Q: The target is a plasmid replication protein RepL domain-containing protein from an unclassified Chryseobacterium: MENKKIYQTETKTIIDHQTGEIIQTEHNQKGFVEKEPDYVKLYLQDIARLNNLPPSASSLMTLIIRSMGYNNLFFAFKPLKEMFCEELKMPMNTLNKQIDNLRKANILLPIPNKRGCYLVDPNLFARGSWNDIKQLRLIIDYNIDGSRNLSSNAPQQLKQLSFGF

The starting design is a 72-residue minibinder: DDPDVSIAAQAIAYQAENLPFTDKQLKELAEELFEENPDNLEELLALMRRHFSGPQAERVIRYFRELIRERR

The two are predicted to dock like this:
Amino acid sequence: MENKKIYQTETKTIIDHQTGEIIQTEHNQKGFVEKEPDYVKLYLQDIARLNNLPPSASSLMTLIIRSMGYNNLFFAFKPLKEMFCEELKMPMNTLNKQIDNLRKANILLPIPNKRGCYLVDPNLFARGSWNDIKQLRLIIDYNIDGSRNLSSNAPQQLKQLSFGF
Amino acid sequence: DDPDVSIAAQAIAYQAENLPFTDKQLKELAEELFEENPDNLEELLALMRRHFSGPQAERVIRYFRELIRERR
């Protein structure tokens, strides 16, 4: 009983910028009722996209994936951005620029008609079951030039997926 | 349910439950939700009650209800 723990959901990911690899640590103890720590999946096919990010955008990205829910949704509302500014020692104008850099890199996909709300690209980062992740991936429009976006129908499609909510 | 309202509630639910906001920040969150969804306030409140859990989330809900009352 005493070794039973509930961990706050957080990324236990260290990015090696020389190799682009993410190191993920999991903890399991036999003989105790211990839940697996929260984690975020990183899919390797697209991992090179991270190499083009400014360091400040990469730092913000780790906070964003820590904060997103099981439906990969992230809302960049002011109190959260203030928390990130304190953690990163970064002015708000700079933080907003880094959010825009993540959008331009197609890591944050804007939700149509909902300012400040994004889908974190599930081809790169995700939580939850593979079946749910496959459905998230199907909502994205994949353009010939490599860009990605969500159509105006995305809010309805996301509502229909019902990720345990 | 309006999909835009449902998405707002879902996007915030994890954040409001799990991140260490101050009380001022929780009030600001409620204000932002109120301002972003002016035509669907009662629907958003119902969705917040369904998706939000924990003491921080309850405070966001309380602040949001106060804003609805003050609209009058």
């Amino acid at each position: 009983m005493e070794n039973k723990k509930i961990y706050q959901t957080e990324t236990k990911t260290i990015i090696d910028h020389q190799t682009g690899e993410i190191i993920q640590t999991e903890h399991n103890q036999k003989g105790f009722v211990e839940k697996e720590p929260d984690y975020v999946k990183l899919y390797l096919q697209d991992i090179a996209r991270l190499n083009n990010l400014p360091p400040s955008a990469s730092s913000l990205m780790t906070l964003i994936i820590r904060s997103m829910g099981y439906n990969n949704l992230f809302f960049a509302f002011k109190p959260l951005k203030e928390m990130f500014c304190e953690e990163l020692k970064m002015p708000m104008n700079t933080l907003n620029k880094q959010i825009d850099n993540l959008r331009k890199a197609n890591i944050l996909l804007p939700i149509p008609n909902k300012r400040g709300c994004y889908l974190v690209d599930p081809n790169l980062f995700a939580r939850g079951s593979w079946n749910d992740i496959k459905q998230l991936r199907l909502i994205i429009d994949y353009n010939i030039d490599g860009s990605r976006n969500l159509s105006s129908n995305a809010p309805q499609q996301l509502k229909q997926l019902s990720f345990g909510f | 349910d309006d999909p835009d309202v449902s998405i707002a509630a879902q996007a915030i639910a994890y954040q409001a439950e799990n991140l260490p906001f101050t009380d001022k920040q929780l009030k600001e969150l409620a204000e932002e939700l109120f301002e972003e969804n002016p035509d669907n306030l009662e629907e958003l409140l119902a969705l917040m009650r369904r998706h939000f859990s924990g003491p921080q989330a309850e405070r966001v809900i309380r602040y949001f209800r106060e804003l609805i009352r003050e609209r009058r």

Where do they meet?

A: The binder's helix 1 lies along target residues S67, L73, F75, P155 and K159. The following loop and helix 2 cover the target's F77, P79, L80 and M83, while helix 3 reaches target F165. All structures and binding changes here come from a model's assessment of each variant's interface, not from measurement.

Q: With that design as the reference, what does E28→W + E36→A + H51→L do to the binder?

A: It is predicted to weaken binding greatly. In helix 2, E28 rests on target P79 and E36 grazes target K114, while H51 in helix 3 meets target F165. The variant cannot be placed reliably, so the cause is unclear.

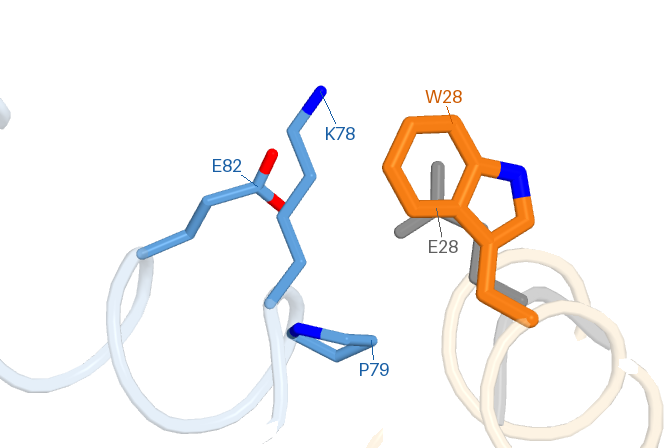
E28→W beside target K78, P79 and E82, with the old side chain gray, the new one orange and target residues blue. The close-ups each come from a single predicted structure, whose polar contacts are dashed; some don't hold up in repeat predictions, and the text doesn't count them.

Q: What about S6→V?

A: It outperforms in silico and becomes the reference. This helix 1 serine touches target K159; valine keeps that contact and adds target F165. A nonpolar side chain probably suits the aromatic ring better, although binder Y14 loses some contacts.

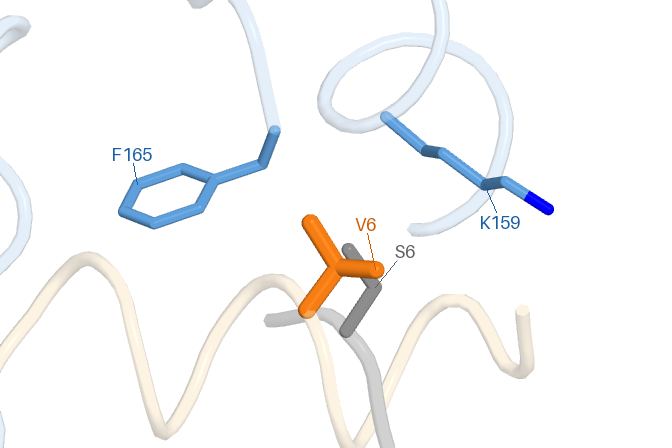
S6→V with target K159 and F165.

Q: And D4→N + A11→G + L29→S?

A: This step is expected to hurt badly. N4 gains a hydrogen bond to the backbone of target P112, but G11 loses alanine's contact with target L73. S29 still meets target F77, with less nonpolar surface than leucine. Poorer packing or a glycine-loosened helix 1 could be responsible.

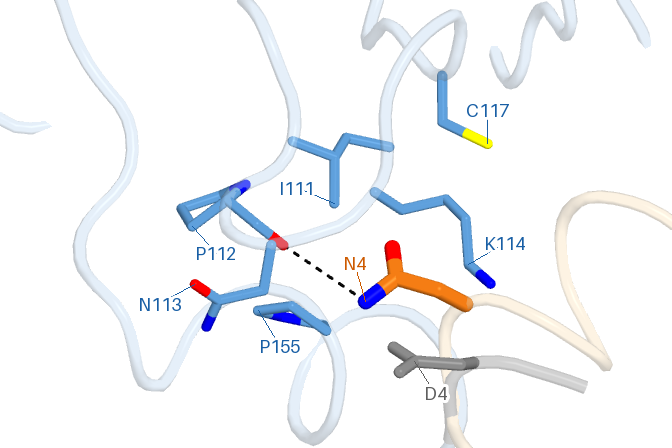
D4→N near target P112, K114 and P155.

Q: How does Y14→D + Q15→M + L19→F fare?

A: It underperforms severely in silico, with no dependable placement. In the reference, Y14 and Q15 of helix 1 hydrogen-bond to target D38 and the S67 backbone, respectively, and loop residue L19 touches target M83. Losing those bonds may matter, but no substitution is isolated.

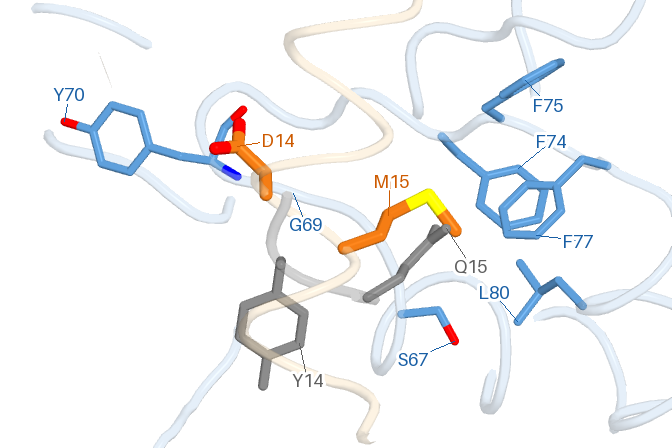
Y14→D + Q15→M near target S67, Y70, F75 and F77.

Q: What of Q15→M + E28→K + N37→D?

A: The prediction is strongly deleterious, and the new contacts are uncertain. Methionine cannot reproduce Q15's hydrogen bond to the target backbone, which may contribute. The step also alters charges beside target E82 and K114, the latter a hydrogen-bond partner of binder loop residue N37.

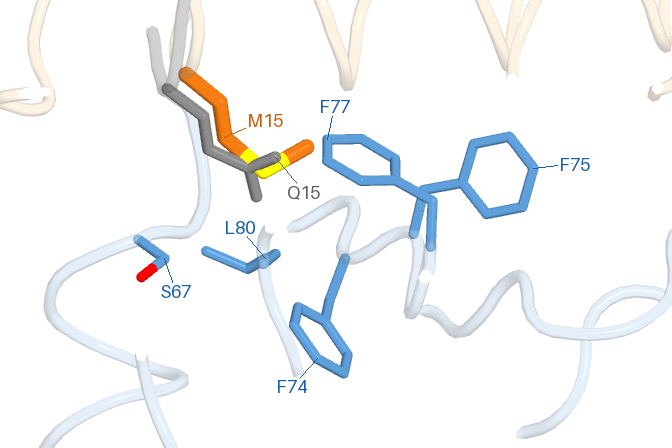
Q15→M among target S67, F74, F75 and F77.

Q: And D1→E + Q25→N + E28→R?

A: This is predicted to be neutral, so the reference stays. E1 keeps the backbone hydrogen bond to target K159, and N25 still touches target P79. R28 replaces a like-charge pairing with a salt bridge to target E82. That brings no net gain, perhaps because contacts elsewhere are traded, including the loss of binder L19's with target M83.

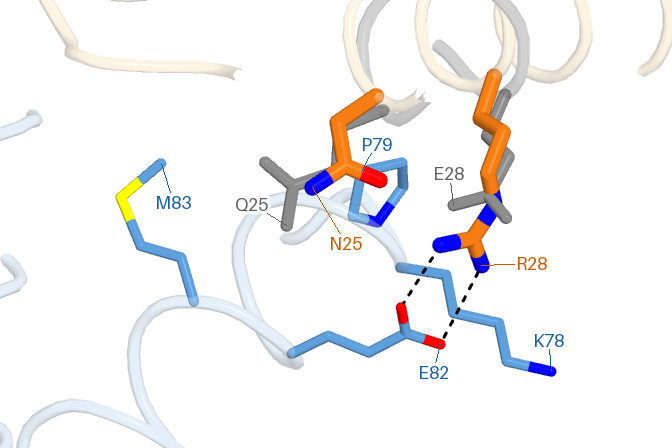
Q25→N + E28→R beside target P79, E82 and M83.

Q: What happens with D1→S + I7→L + L19→G?

A: Predicted binding falls sharply, and no clear arrangement emerges. In the reference, D1 bonds through its backbone to target K159, I7 nestles against target P155 and L158, and L19 covers target M83. Leucine branches differently from isoleucine and glycine has no side chain, so either could spoil the fit.

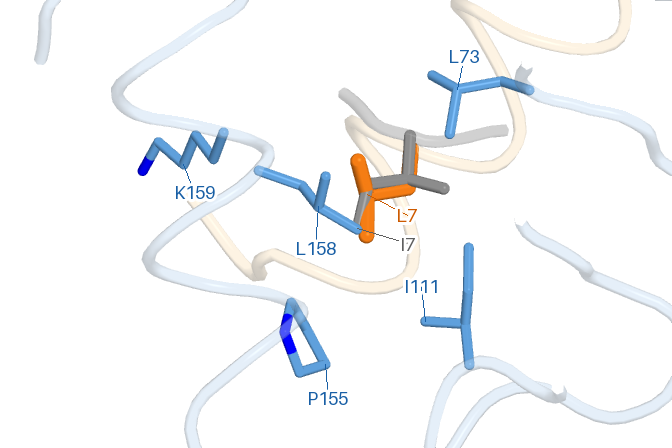
I7→L near target L73, P155 and L158.

Q: What about Y14→L?

A: On its own, it is expected to hurt greatly, leaving the binder without a credible position. Tyrosine hydrogen-bonds to target D38 and lies against target R127. Leucine has neither ring nor hydroxyl, suggesting that one or both matter at this polar spot.

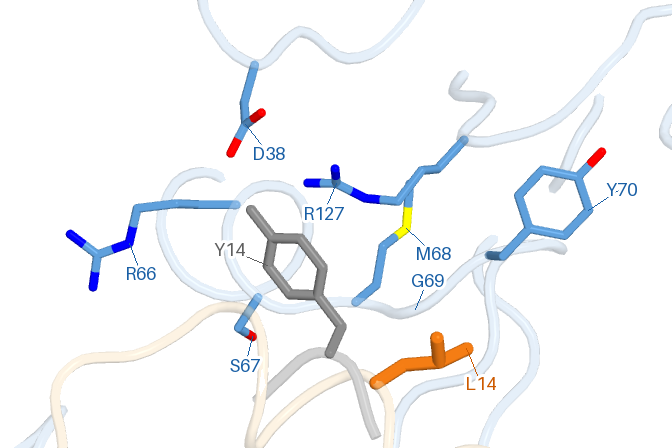
Y14→L with target D38, G69 and R127.

Q: And D23→S?

A: Predicted binding is essentially unchanged, and the substitution is not kept. Neither side chain at this helix 2 position makes lasting contact with the target.

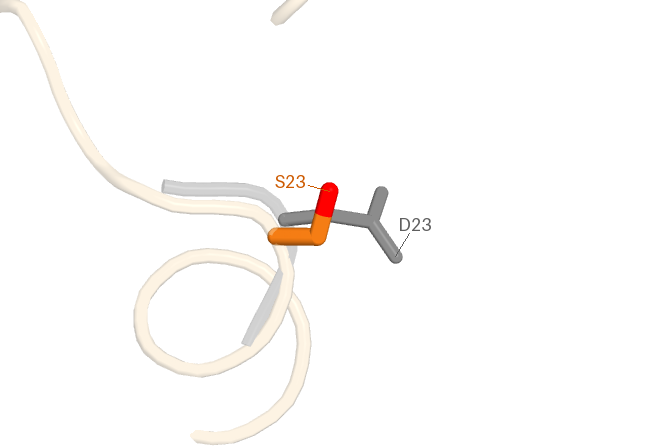
D23→S, with no target residue close enough to draw.

Q: How about I12→W + Q15→G + L29→K?

A: It is predicted to be highly deleterious, with no trustworthy complex. All three original residues touch target F77, and I12 also meets target F75. Added bulk, a missing side chain or a new charge could each disturb this aromatic patch.

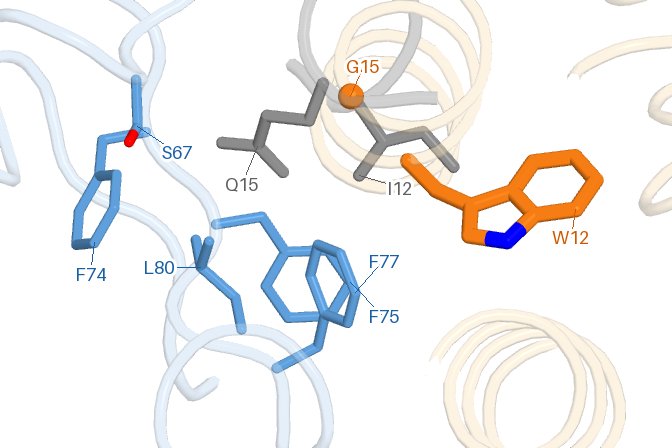
I12→W + Q15→G, laid onto the earlier design's pose, near target S67, F75 and F77.

Q: What does Q10→E + Y14→H + E28→K give?

A: It underperforms by a wide margin in silico. E10 keeps glutamine's packing in helix 1 and adds a hydrogen bond to target N71. H14 bonds to the target's R127 and M68 backbone instead of D38, and K28 forms a salt bridge with target E82. These plausible contacts do not explain the result, though tyrosine is again missing.

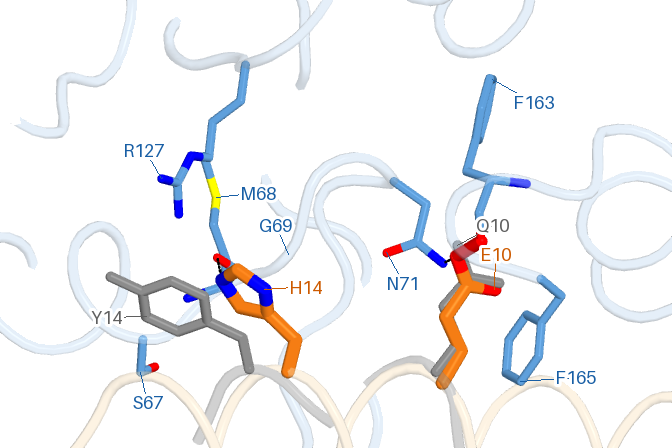
Q10→E + Y14→H near target M68, N71, R127 and F163.

Q: And I7→Y + E28→P + E32→R?

A: Binding is predicted to weaken drastically, and the placement is unresolved. Tyrosine may crowd I7's place beside target P155 and L158, and proline may distort helix 2. Arginine might also disrupt E32's contacts with the target's F77 and K78 backbone.

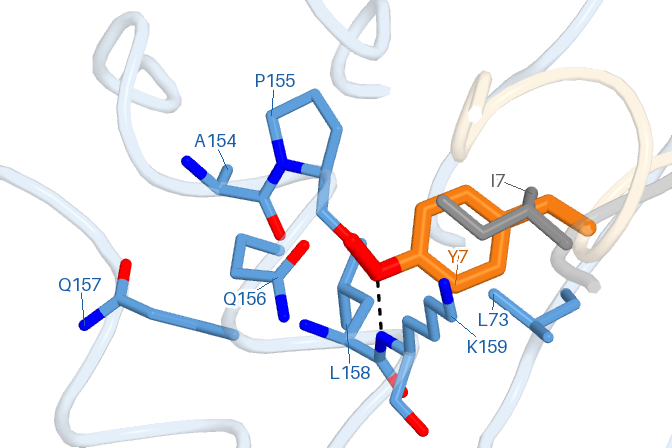
I7→Y beside target P155, L158 and K159.

Q: What about A11→I + Y14→W + E32→L?

A: The model expects it to hurt considerably and finds no convincing fit. A11 sits against target L73, where isoleucine may be too large. Tryptophan lacks Y14's hydroxyl, and leucine lacks the carboxylate E32 offers to the backbone of target K78. Their effects cannot be separated.

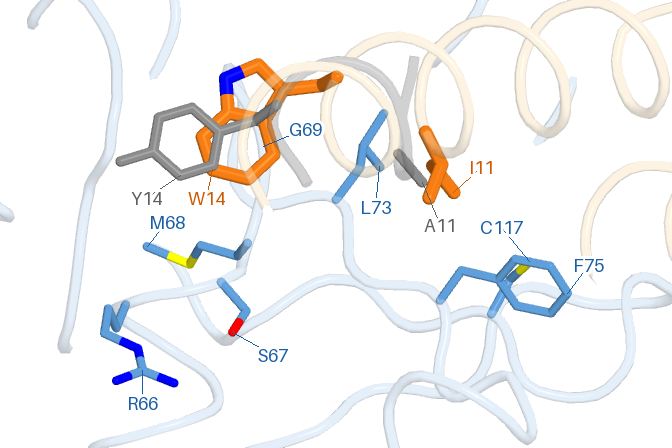
A11→I + Y14→W near target S67, G69, L73 and F75.

Q: How does Q10→E + A13→L + R72→Q do?

A: It is predicted to strengthen binding and becomes the reference. Q10 lies against target L73, F163 and F165; E10 keeps F163 and hydrogen-bonds to target N71 and S162. Binder positions 13 and 72 make no steady target contact before or after. E10 is thus a plausible contributor, but it is not isolated, and it also appears in the underperforming step with Y14→H.

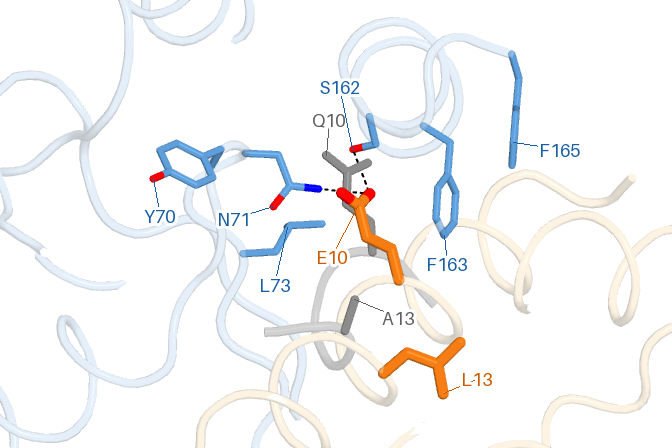
Q10→E + A13→L with target N71, S162 and F163.

Q: And I7→Y + L29→F + L47→M?

A: This underperforms heavily in silico, without a reliable bound arrangement. In the reference, I7 touches a target cluster including L73, F75 and L158, L29 meets target F77 and P79, and L47 in helix 3 meets target F165. The larger rings may not fit.

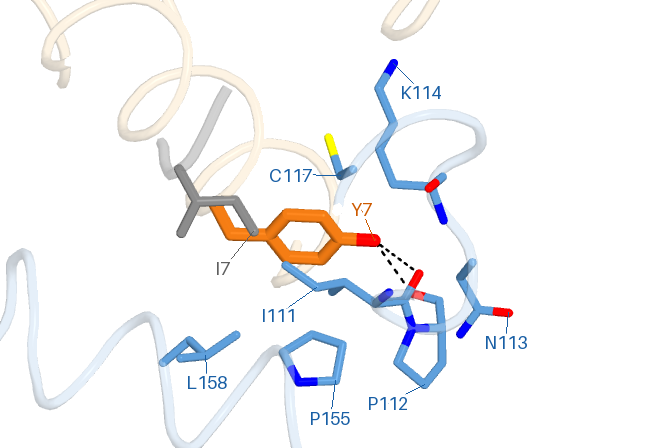
I7→Y near target I111, K114, P155 and L158.

Q: What about D4→G + L19→M + H51→N?

A: It is predicted to be beneficial and is carried forward. G4 only brushes target K114 and P155, which D4 rests against. M19 keeps leucine's contacts with target R66, S67 and M83, and N51 keeps histidine's with target F163. The binder shifts, bringing I12 onto target F75 and Y14 onto target Y70, while V6 leaves target F165. The gain may come from this repositioning, with no single substitution clearly responsible.

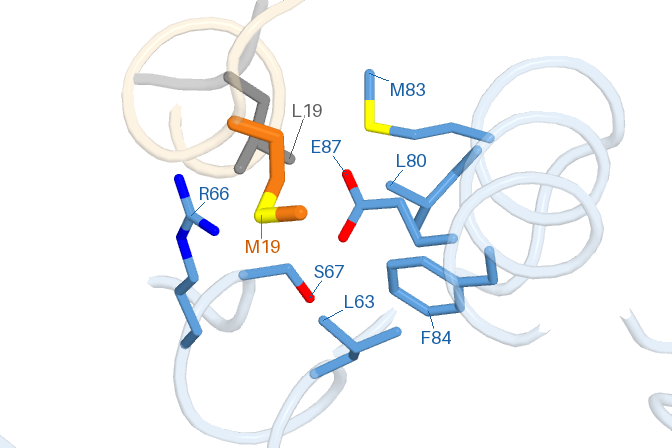
L19→M among target R66, S67 and M83.

Q: Which design comes out best overall?

A: The one carrying D4→G + S6→V + Q10→E + A13→L + L19→M + H51→N + R72→Q, which far outperforms the start in silico and has a confidently predicted interface: DDPGVVIAAEAILYQAENMPFTDKQLKELAEELFEENPDNLEELLALMRRNFSGPQAERVIRYFRELIRERQ

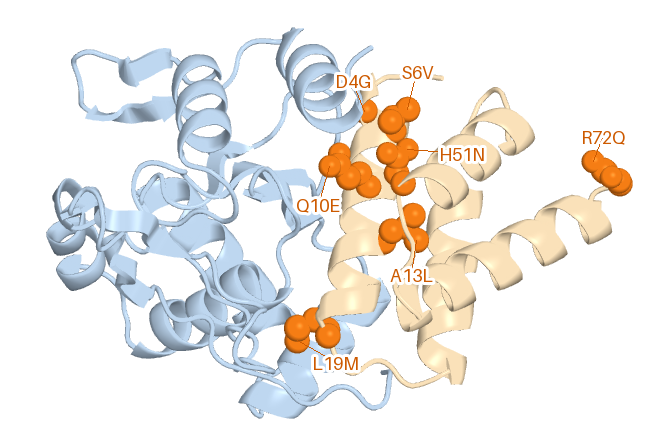
The final complex, with the target pale blue, the binder pale orange and side chains that differ from the start as orange spheres.

Q: What does this target want from a binder?

A: The predictions favor nonpolar packing interspersed with hydrogen bonds, led by helix 1. That means a small hydrophobic V6 by target K159 and F163, I7 by target P155 and L158, and I12 on target F75 and F77. Among the binder's polar residues, E10 bonds to target S162, while Q15 and N18 bond to the target backbone. Farther along, hydrophobic M19, F21 and L29 cover the target patch around F77 and M83, and L47 meets target F163 and F165.

The clearest preferences, each from a lone substitution, are valine over serine at binder position 6 and tyrosine over leucine at 14. With less certainty, since they change in combinations, the predictions favor keeping I7, A11, Q15, L29 and E32, and avoiding an aromatic ring at 7 or a polar side chain at 29. An added salt bridge to target E82 brings no predicted gain in the combinations tried.